The starting design is an 87-residue helical minibinder that rests its first and third helices against a mostly loop-built surface of mouse interleukin-36 beta.

Target sequence: SSQSPRNYRVHDSQQMVWVLTGNTLTAVPASNNVKPVILSLIACRDTEFQDVKKGNLVFLGIKNRNLCFCCVEMEGKPTLQLKEVDIMNLYKERKAQKAFLFYHGIEGSTSVFQSVLYPGWFIATSSIERQTIILTHQRGKLVNTNFYIESEK

Starting binder: MSRDEERNREQRREAQRIALRAMELADEFEDADDDDKPALARKVRKTIREIEKLIARMRANPNASRRLLRAAEKVLRFLEEYLREAQ

Co-folded model of the target and the binder:
């Protein structure tokens, strides 16, 4: 049977939420004047890249925007981008596209999202507000890689 | 936009630039041989001076963001740790 994406509100320990301006995703303090994106997540059916120690294999997108998280190399460095694609089209492909895959791990009450294509690189927000959401291998000092997610209907 | 809002925006952008540079230096440090560490220490010291000046300006700014000031102080502590490791 087909599966549909689960939708989540997201914030980090500094109460930063994710906002979309054009094709750029940034972290800003939550407030009544901010309209955060809703994260869409669907489990990948292709077992080629499974690693139970790192978490569930998932595709990540932005609800109602046909945008999905993609890991690419830019100037020799793993970089997070949003690509215009329907998350369900990624899900339906027999062979999953590795650049769109993440390990969804659990650390305490938080989620982490590690790139499958670039092991050791995680989705992160900066301690400095209004910066682009990035990939980094430097966890826990200047960036937040641990996110609180809550189901959204 | 008021002068206070413009000053705060400029301080935020400077903090962002320095934070990105700090992360780049950490990457270089992790890849460095012992022969490369003196040059990295010099880059780290330069960046420490830049963030220290920014922190001083923010402390002198009565309208400065407390959140931004605390984030800048985290950048300083991060750089200081790498400098200790280079020695």
């Amino acid at each position: 049977s087909s599966q549909s994406p689960r939708n989540y509100r997201v914030h980090d320990s500094q109460q930063m939420v994710w906002v979309l301006t054009g094709n750029t995703l940034t972290a800003v303090p939550a407030s009544n004047n901010v309209k955060p994106v809703i994260l869409s997540l669907i489990a990948c059916r292709d077992t080629e890249f499974q690693d139970v120690k790192k978490g569930n294999l998932v595709f990540l997108g932005i609800k109602n925007r046909n945008l999905c998280f993609c890991c690419v190399e830019m100037e020799g460095k793993p970089t997070l981008q949003l690509k215009e694609v329907d998350i369900m089209n990624l899900y339906k492909e027999r062979k999953a596209q590795k650049a769109f895959l993440f390990y969804h791990g659990i650390e305490g009450s938080t989620s982490v999202f590690q790139s499958v294509l670039y092991p050791g690189w995680f989705i992160a927000t900066s301690s400095i507000e209004r910066q682009t959401i990035i990939l980094t291998h430097q966890r826990g000092k200047l960036v937040n890689t641990n996110f609180y997610i809550e189901s959204e209907k | 936009m008021s002068r206070d809002e413009e000053r705060n925006r400029e301080q935020r952008r400077e903090a962002q630039r320095i934070a990105l540079r700090a992360m780049e230096l950490a990457d270089e440090f992790e890849d460095a041989d012992d022969d490369d560490k003196p040059a990295l220490a010099r880059k780290v010291r330069k960046t420490i001076r830049e963030i220290e000046k920014l922190i001083a300006r923010m402390r002198a700014n009565p309208n400065a963001s407390r959140r931004l000031l605390r984030a800048a102080e985290k950048v300083l502590r991060f750089l200081e740790e790498y400098l200790r490791e280079a020695q």

Every structure and outcome here is a computed prediction, not an experimental measurement.

On binder helix 1, R12 and Q16 meet the target loop from I128 to Q131, while M23 and D27 reach target H137, Q138 and V143. On helix 3, R67 pairs with target E129, L68 and A71 cover target I128, and V75 and F78 lie against target L142.

## A26L and L68K

Binder A26 grazes target Q138, and L68 rests on target I128. What is the binding consequence of A26L with L68K?

Prediction: Greatly reduced binding compared with the start.

No reliable bound arrangement emerges. Lysine may put a charge against hydrophobic I128, or leucine may crowd Q138.

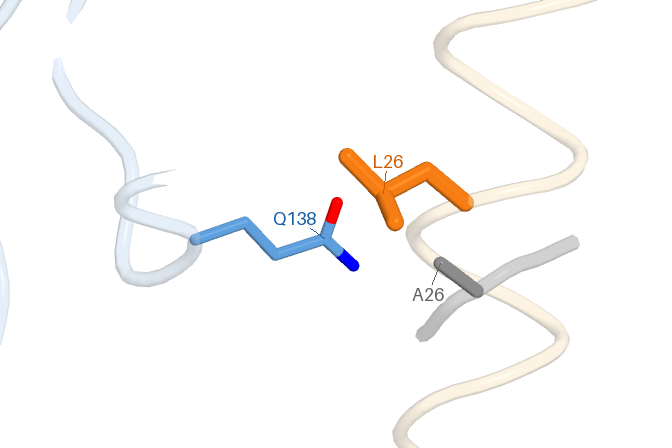
A26L beside target Q138, with the old side chain gray, the new one orange and target residues blue. Only one of the repeated predictions is pictured each time, with dashes for its possible hydrogen bonds; the discussion ignores those that don't recur across predictions.

## R7E, N8E, A19V and M23E

Binder R7 and N8 make no lasting contact, and A19 brushes target I128 and L142. M23 touches target V143 and hydrogen-bonds through its backbone to Q138. Is the R7E, N8E, A19V, M23E variant worse at binding than the start?

Prediction: Yes, far worse.

The binder's placement becomes uncertain, leaving no contacts to show which mutation is responsible.

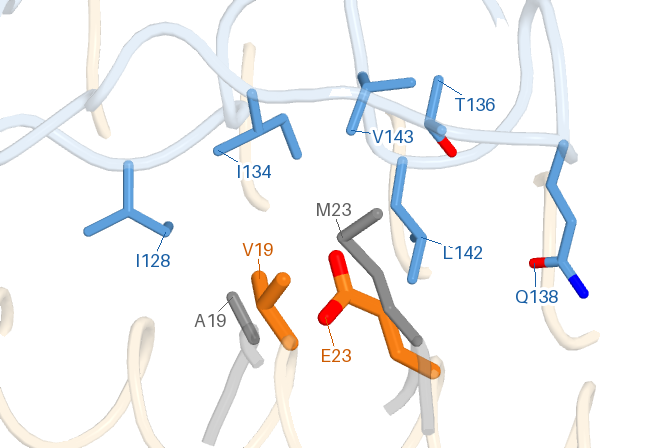
M23E and A19V near target I128, Q138, L142 and V143.

## A19V and N63G

Binder A19 sits at the edge of target I128 and L142, while N63, in a loop, has no steady partner. What do A19V and N63G do to the interaction?

Prediction: Nothing notable; the interaction holds, and the starting design stays.

V19 packs against I128 and binder E30 gains a hydrogen bond to target Q138, but binder A71 leaves I128, and Q16 and M23 lose hydrogen bonds. The gains and losses plausibly cancel.

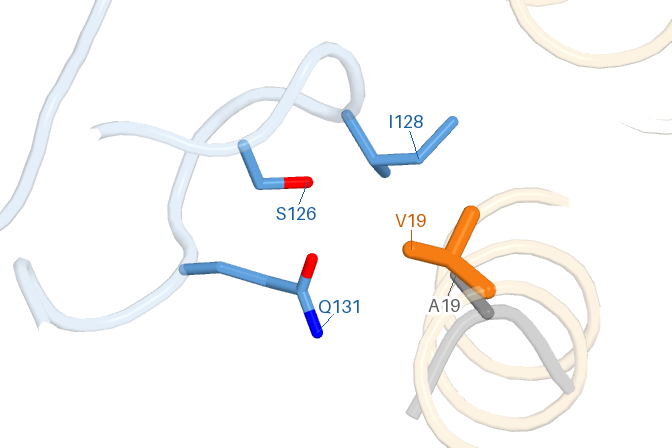
A19V with target S126, I128 and Q131.

## K46Q and R67E

Binder K46, on helix 2, does not engage the target. R67 forms a salt bridge with target E129, lies on P29 and hydrogen-bonds to the Q14 backbone. Does binding get worse or better with K46Q and R67E?

Prediction: Worse, most likely.

E67 loses those contacts and places its negative charge near E129. That repulsion is a likely cause, although K46Q is not tested separately.

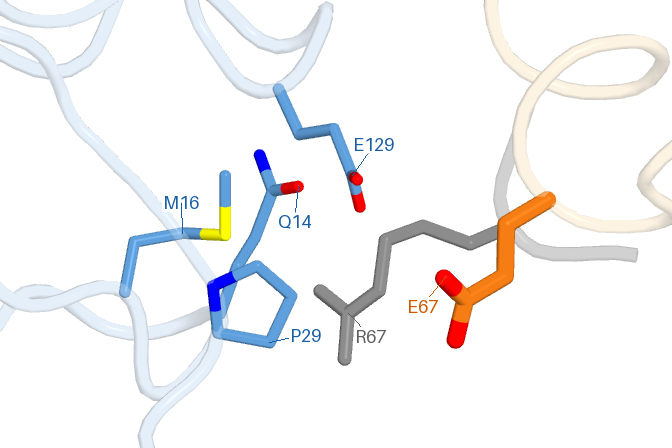
R67E among target Q14, M16, P29 and E129.

## I18L, A19V, L20E and M23E

Binder I18 has no steady contact, A19 skims target I128 and L142, and L20 skims Q131. M23 meets target Q138 and V143. Where does the I18L, A19V, L20E, M23E variant stand relative to the start?

Prediction: Slightly ahead, making it the best design so far.

V19 packs against both I128 and L142, E23 keeps the backbone bond to Q138, and L18 and E20 have no lasting partners. Binder R12 and A15 also settle on I128, while Q16 trades its earlier hydrogen bonds for one to target S126. Fuller cover of the hydrophobic patch may explain the gain. A19V and M23E are evidently tolerated here, which casts suspicion on R7E and N8E in the earlier variant.

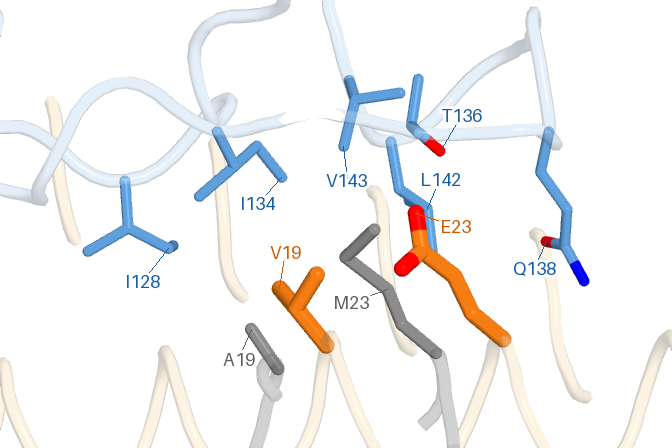
M23E and A19V with target I128, T136, Q138 and L142.

## R12Q and V19W

Binder R12 lies along target I128, E129 and R130, and V19 contacts I128 and L142. How would you summarise the effect of R12Q with V19W?

Prediction: Greatly reduced binding.

No convincing complex forms. Tryptophan may be too bulky for this patch, though losing the long arginine could also matter.

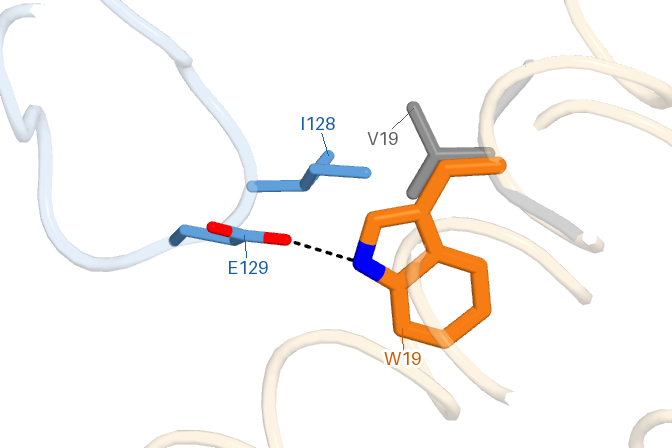
V19W with target I128 and E129, the earlier binder overlaid on the variant.

## D27Q

Binder D27 hydrogen-bonds to target H137 and Q138. Is the D27Q variant worse at binding than the best design so far?

Prediction: No, it is about equivalent, and D27 stays.

Q27 bonds to the same partners and leans on H137, suggesting that hydrogen bonding matters more here than negative charge.

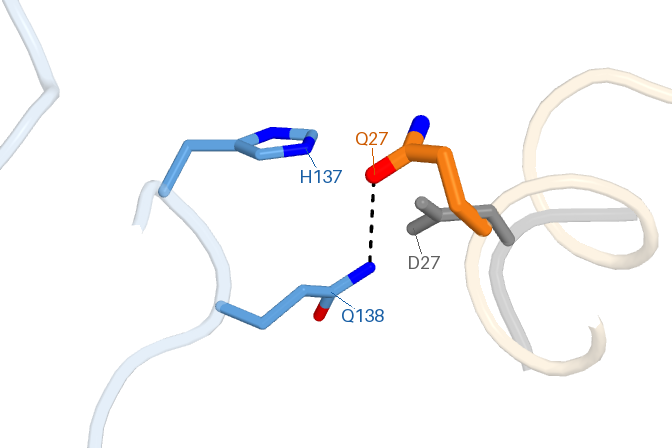
D27Q beside target H137 and Q138.

## E23Y and K74M

Binder E23 makes its backbone bond to target Q138, while K74 lightly touches target S127, K141 and L142. What do E23Y and K74M do to the interaction?

Prediction: They loosen it severely.

The binder has no dependable placement. A rigid aromatic ring may fit poorly at position 23, or the lysine may contribute more than its light contacts suggest.

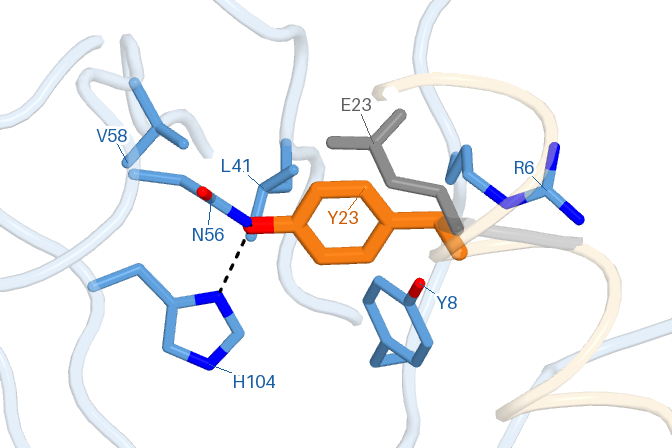
E23Y with target R6, Y8, L41 and H104, the earlier binder overlaid on the variant.

## Q16R and D27E

Binder Q16 hydrogen-bonds to target S126 and nestles against I128 and Q131; D27 bonds to target H137 and Q138. Does binding get worse or better with Q16R and D27E?

Prediction: Much worse, most likely.

The complex is too uncertain to read contacts from. Both side chains grow longer and may overshoot their hydrogen-bond partners.

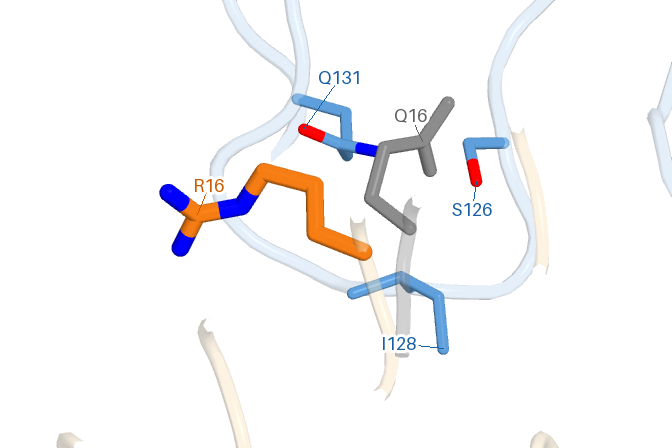
Q16R among target S126, I128 and Q131.

## S2A and Y82L

Neither binder S2, on helix 1, nor Y82, on helix 3, steadily touches the target. Where do S2A and Y82L leave binding relative to the best design so far?

Prediction: Ahead, and both mutations carry forward.

The new residues make no steady contact either, so the interface does not explain the gain. Alanine and leucine both favor helices and might stabilise the binder itself.

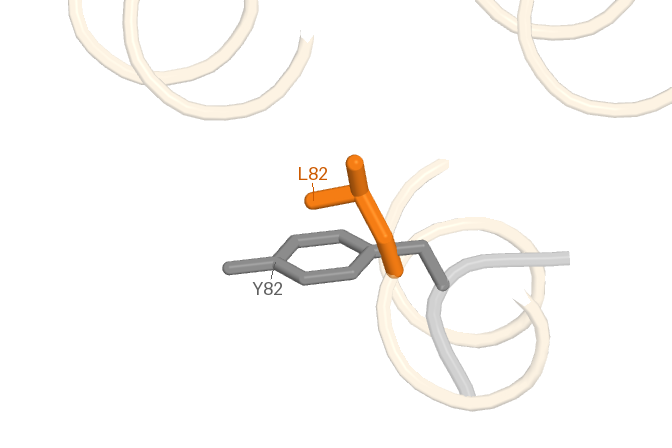
Y82L, with no target residue near enough to draw.

## A26S

Binder A26 only just reaches target Q138. What is the binding consequence of A26S?

Prediction: Slightly enhanced binding, so S26 is kept.

Serine also just reaches Q138, and binder E23 now packs against that residue. A small polar side chain may suit this polar edge without crowding it.

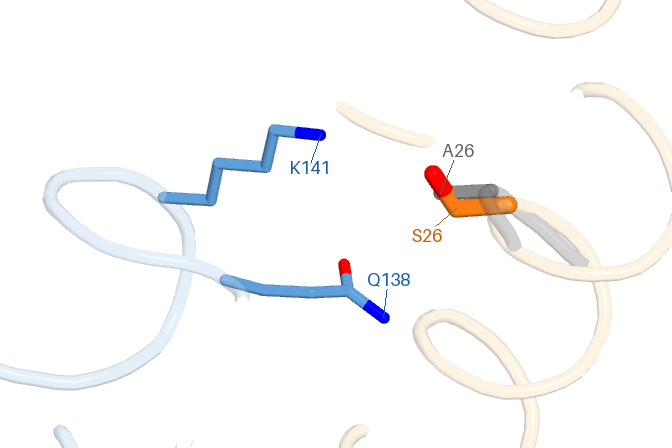
A26S near target Q138 and K141.

## E23R, D27E, F29Y and R67E

Binder E23 and D27 hold target Q138, with D27 also bonding to H137. F29 has no steady partner, and R67 meets target Q14 and P29. Is the E23R, D27E, F29Y, R67E variant worse at binding than the best design so far?

Prediction: Yes, much worse.

No trustworthy arrangement appears. R67E and D27E each occur in earlier setbacks, making them suspects, but neither is tested alone.

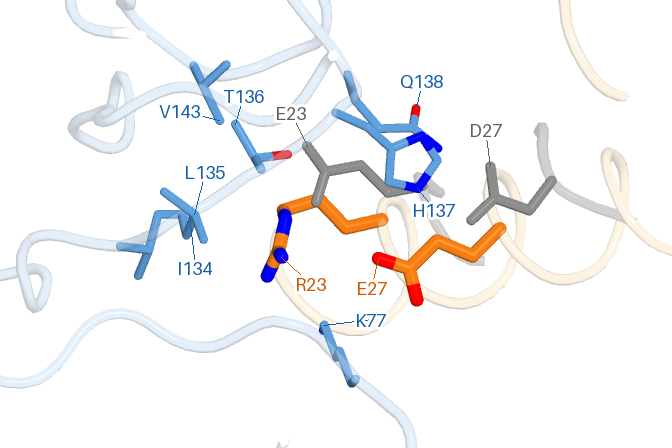
E23R and D27E near target T136, H137, Q138 and V143.

## V19L and E23R

Binder V19 rests on target I128 and L142, while E23 contacts only target Q138. What do V19L and E23R do to the interaction?

Prediction: They tighten it, and both are kept.

L19 retains valine's partners. R23 keeps the backbone bond, adds hydrogen bonds to target T136, Q138 and the K141 backbone, and stretches along Q138, K141, L142 and V143. Target K141 also gains a hydrogen bond from binder S26 and a salt bridge with E30, though its backbone loses a bond to K74. Arginine's long stem and hydrogen-donating tip probably suit this loop, but leucine may share the credit.

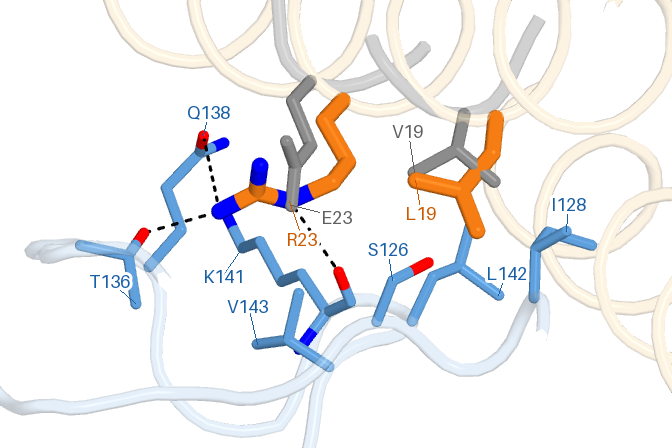
E23R and V19L with target I128, T136, Q138, K141 and L142.

## R12E and R23N

Binder R12 lies along target I128 to R130, forming a salt bridge with E129 despite the nearby positive R130. R23 spans target T136, Q138 and K141 to V143. Does binding get worse or better with R12E and R23N?

Prediction: Far worse, most likely.

The binder finds no assured position. Glutamate may repel E129, and asparagine is probably too short to replace arginine's network; their effects cannot be separated.

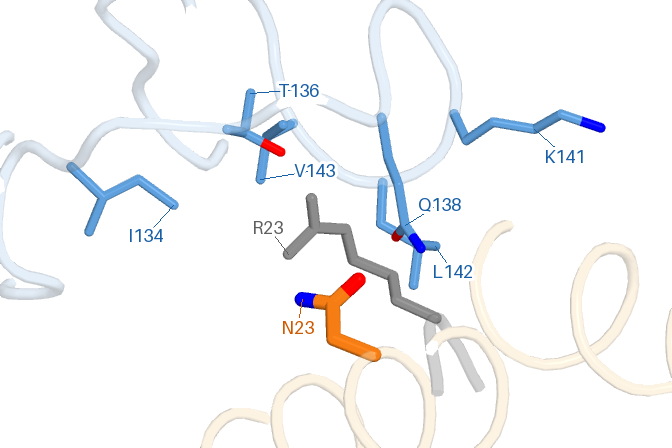
R23N among target T136, Q138, K141, L142 and V143.

## What the target wants

The overall best design carries S2A, I18L, A19L, L20E, M23R, A26S and Y82L. It is predicted to bind far better than the start, with a confidently modelled interface.

Final binder: MARDEERNREQRREAQRLLERARELSDEFEDADDDDKPALARKVRKTIREIEKLIARMRANPNASRRLLRAAEKVLRFLEELLREAQ

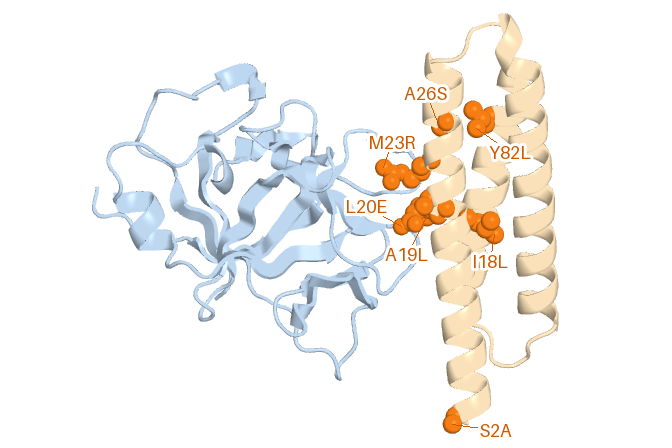
The final complex, with the target pale blue, the binder pale orange and side chains that differ from the start as orange spheres.

The predictions favor hydrophobic cover over target I128 and L142, supplied by a medium aliphatic residue at binder position 19 together with L68, V75 and F78. Around that center, they favor binder Q16 toward target S126, R23 along the loop around target Q138, a small serine at 26, aspartate or glutamine at 27, and E30 opposite target K141. Binder R12 and R67 complement target E129. Away from the interface, A2 and L82 are favored as a pair.

The warnings are less certain because they come from combined mutations. The predictions disfavor variants with acids at binder 12 or 67, lysine at 68, aromatic rings at 19 or 23, asparagine at 23, leucine at 26, arginine at 16 or glutamate at 27.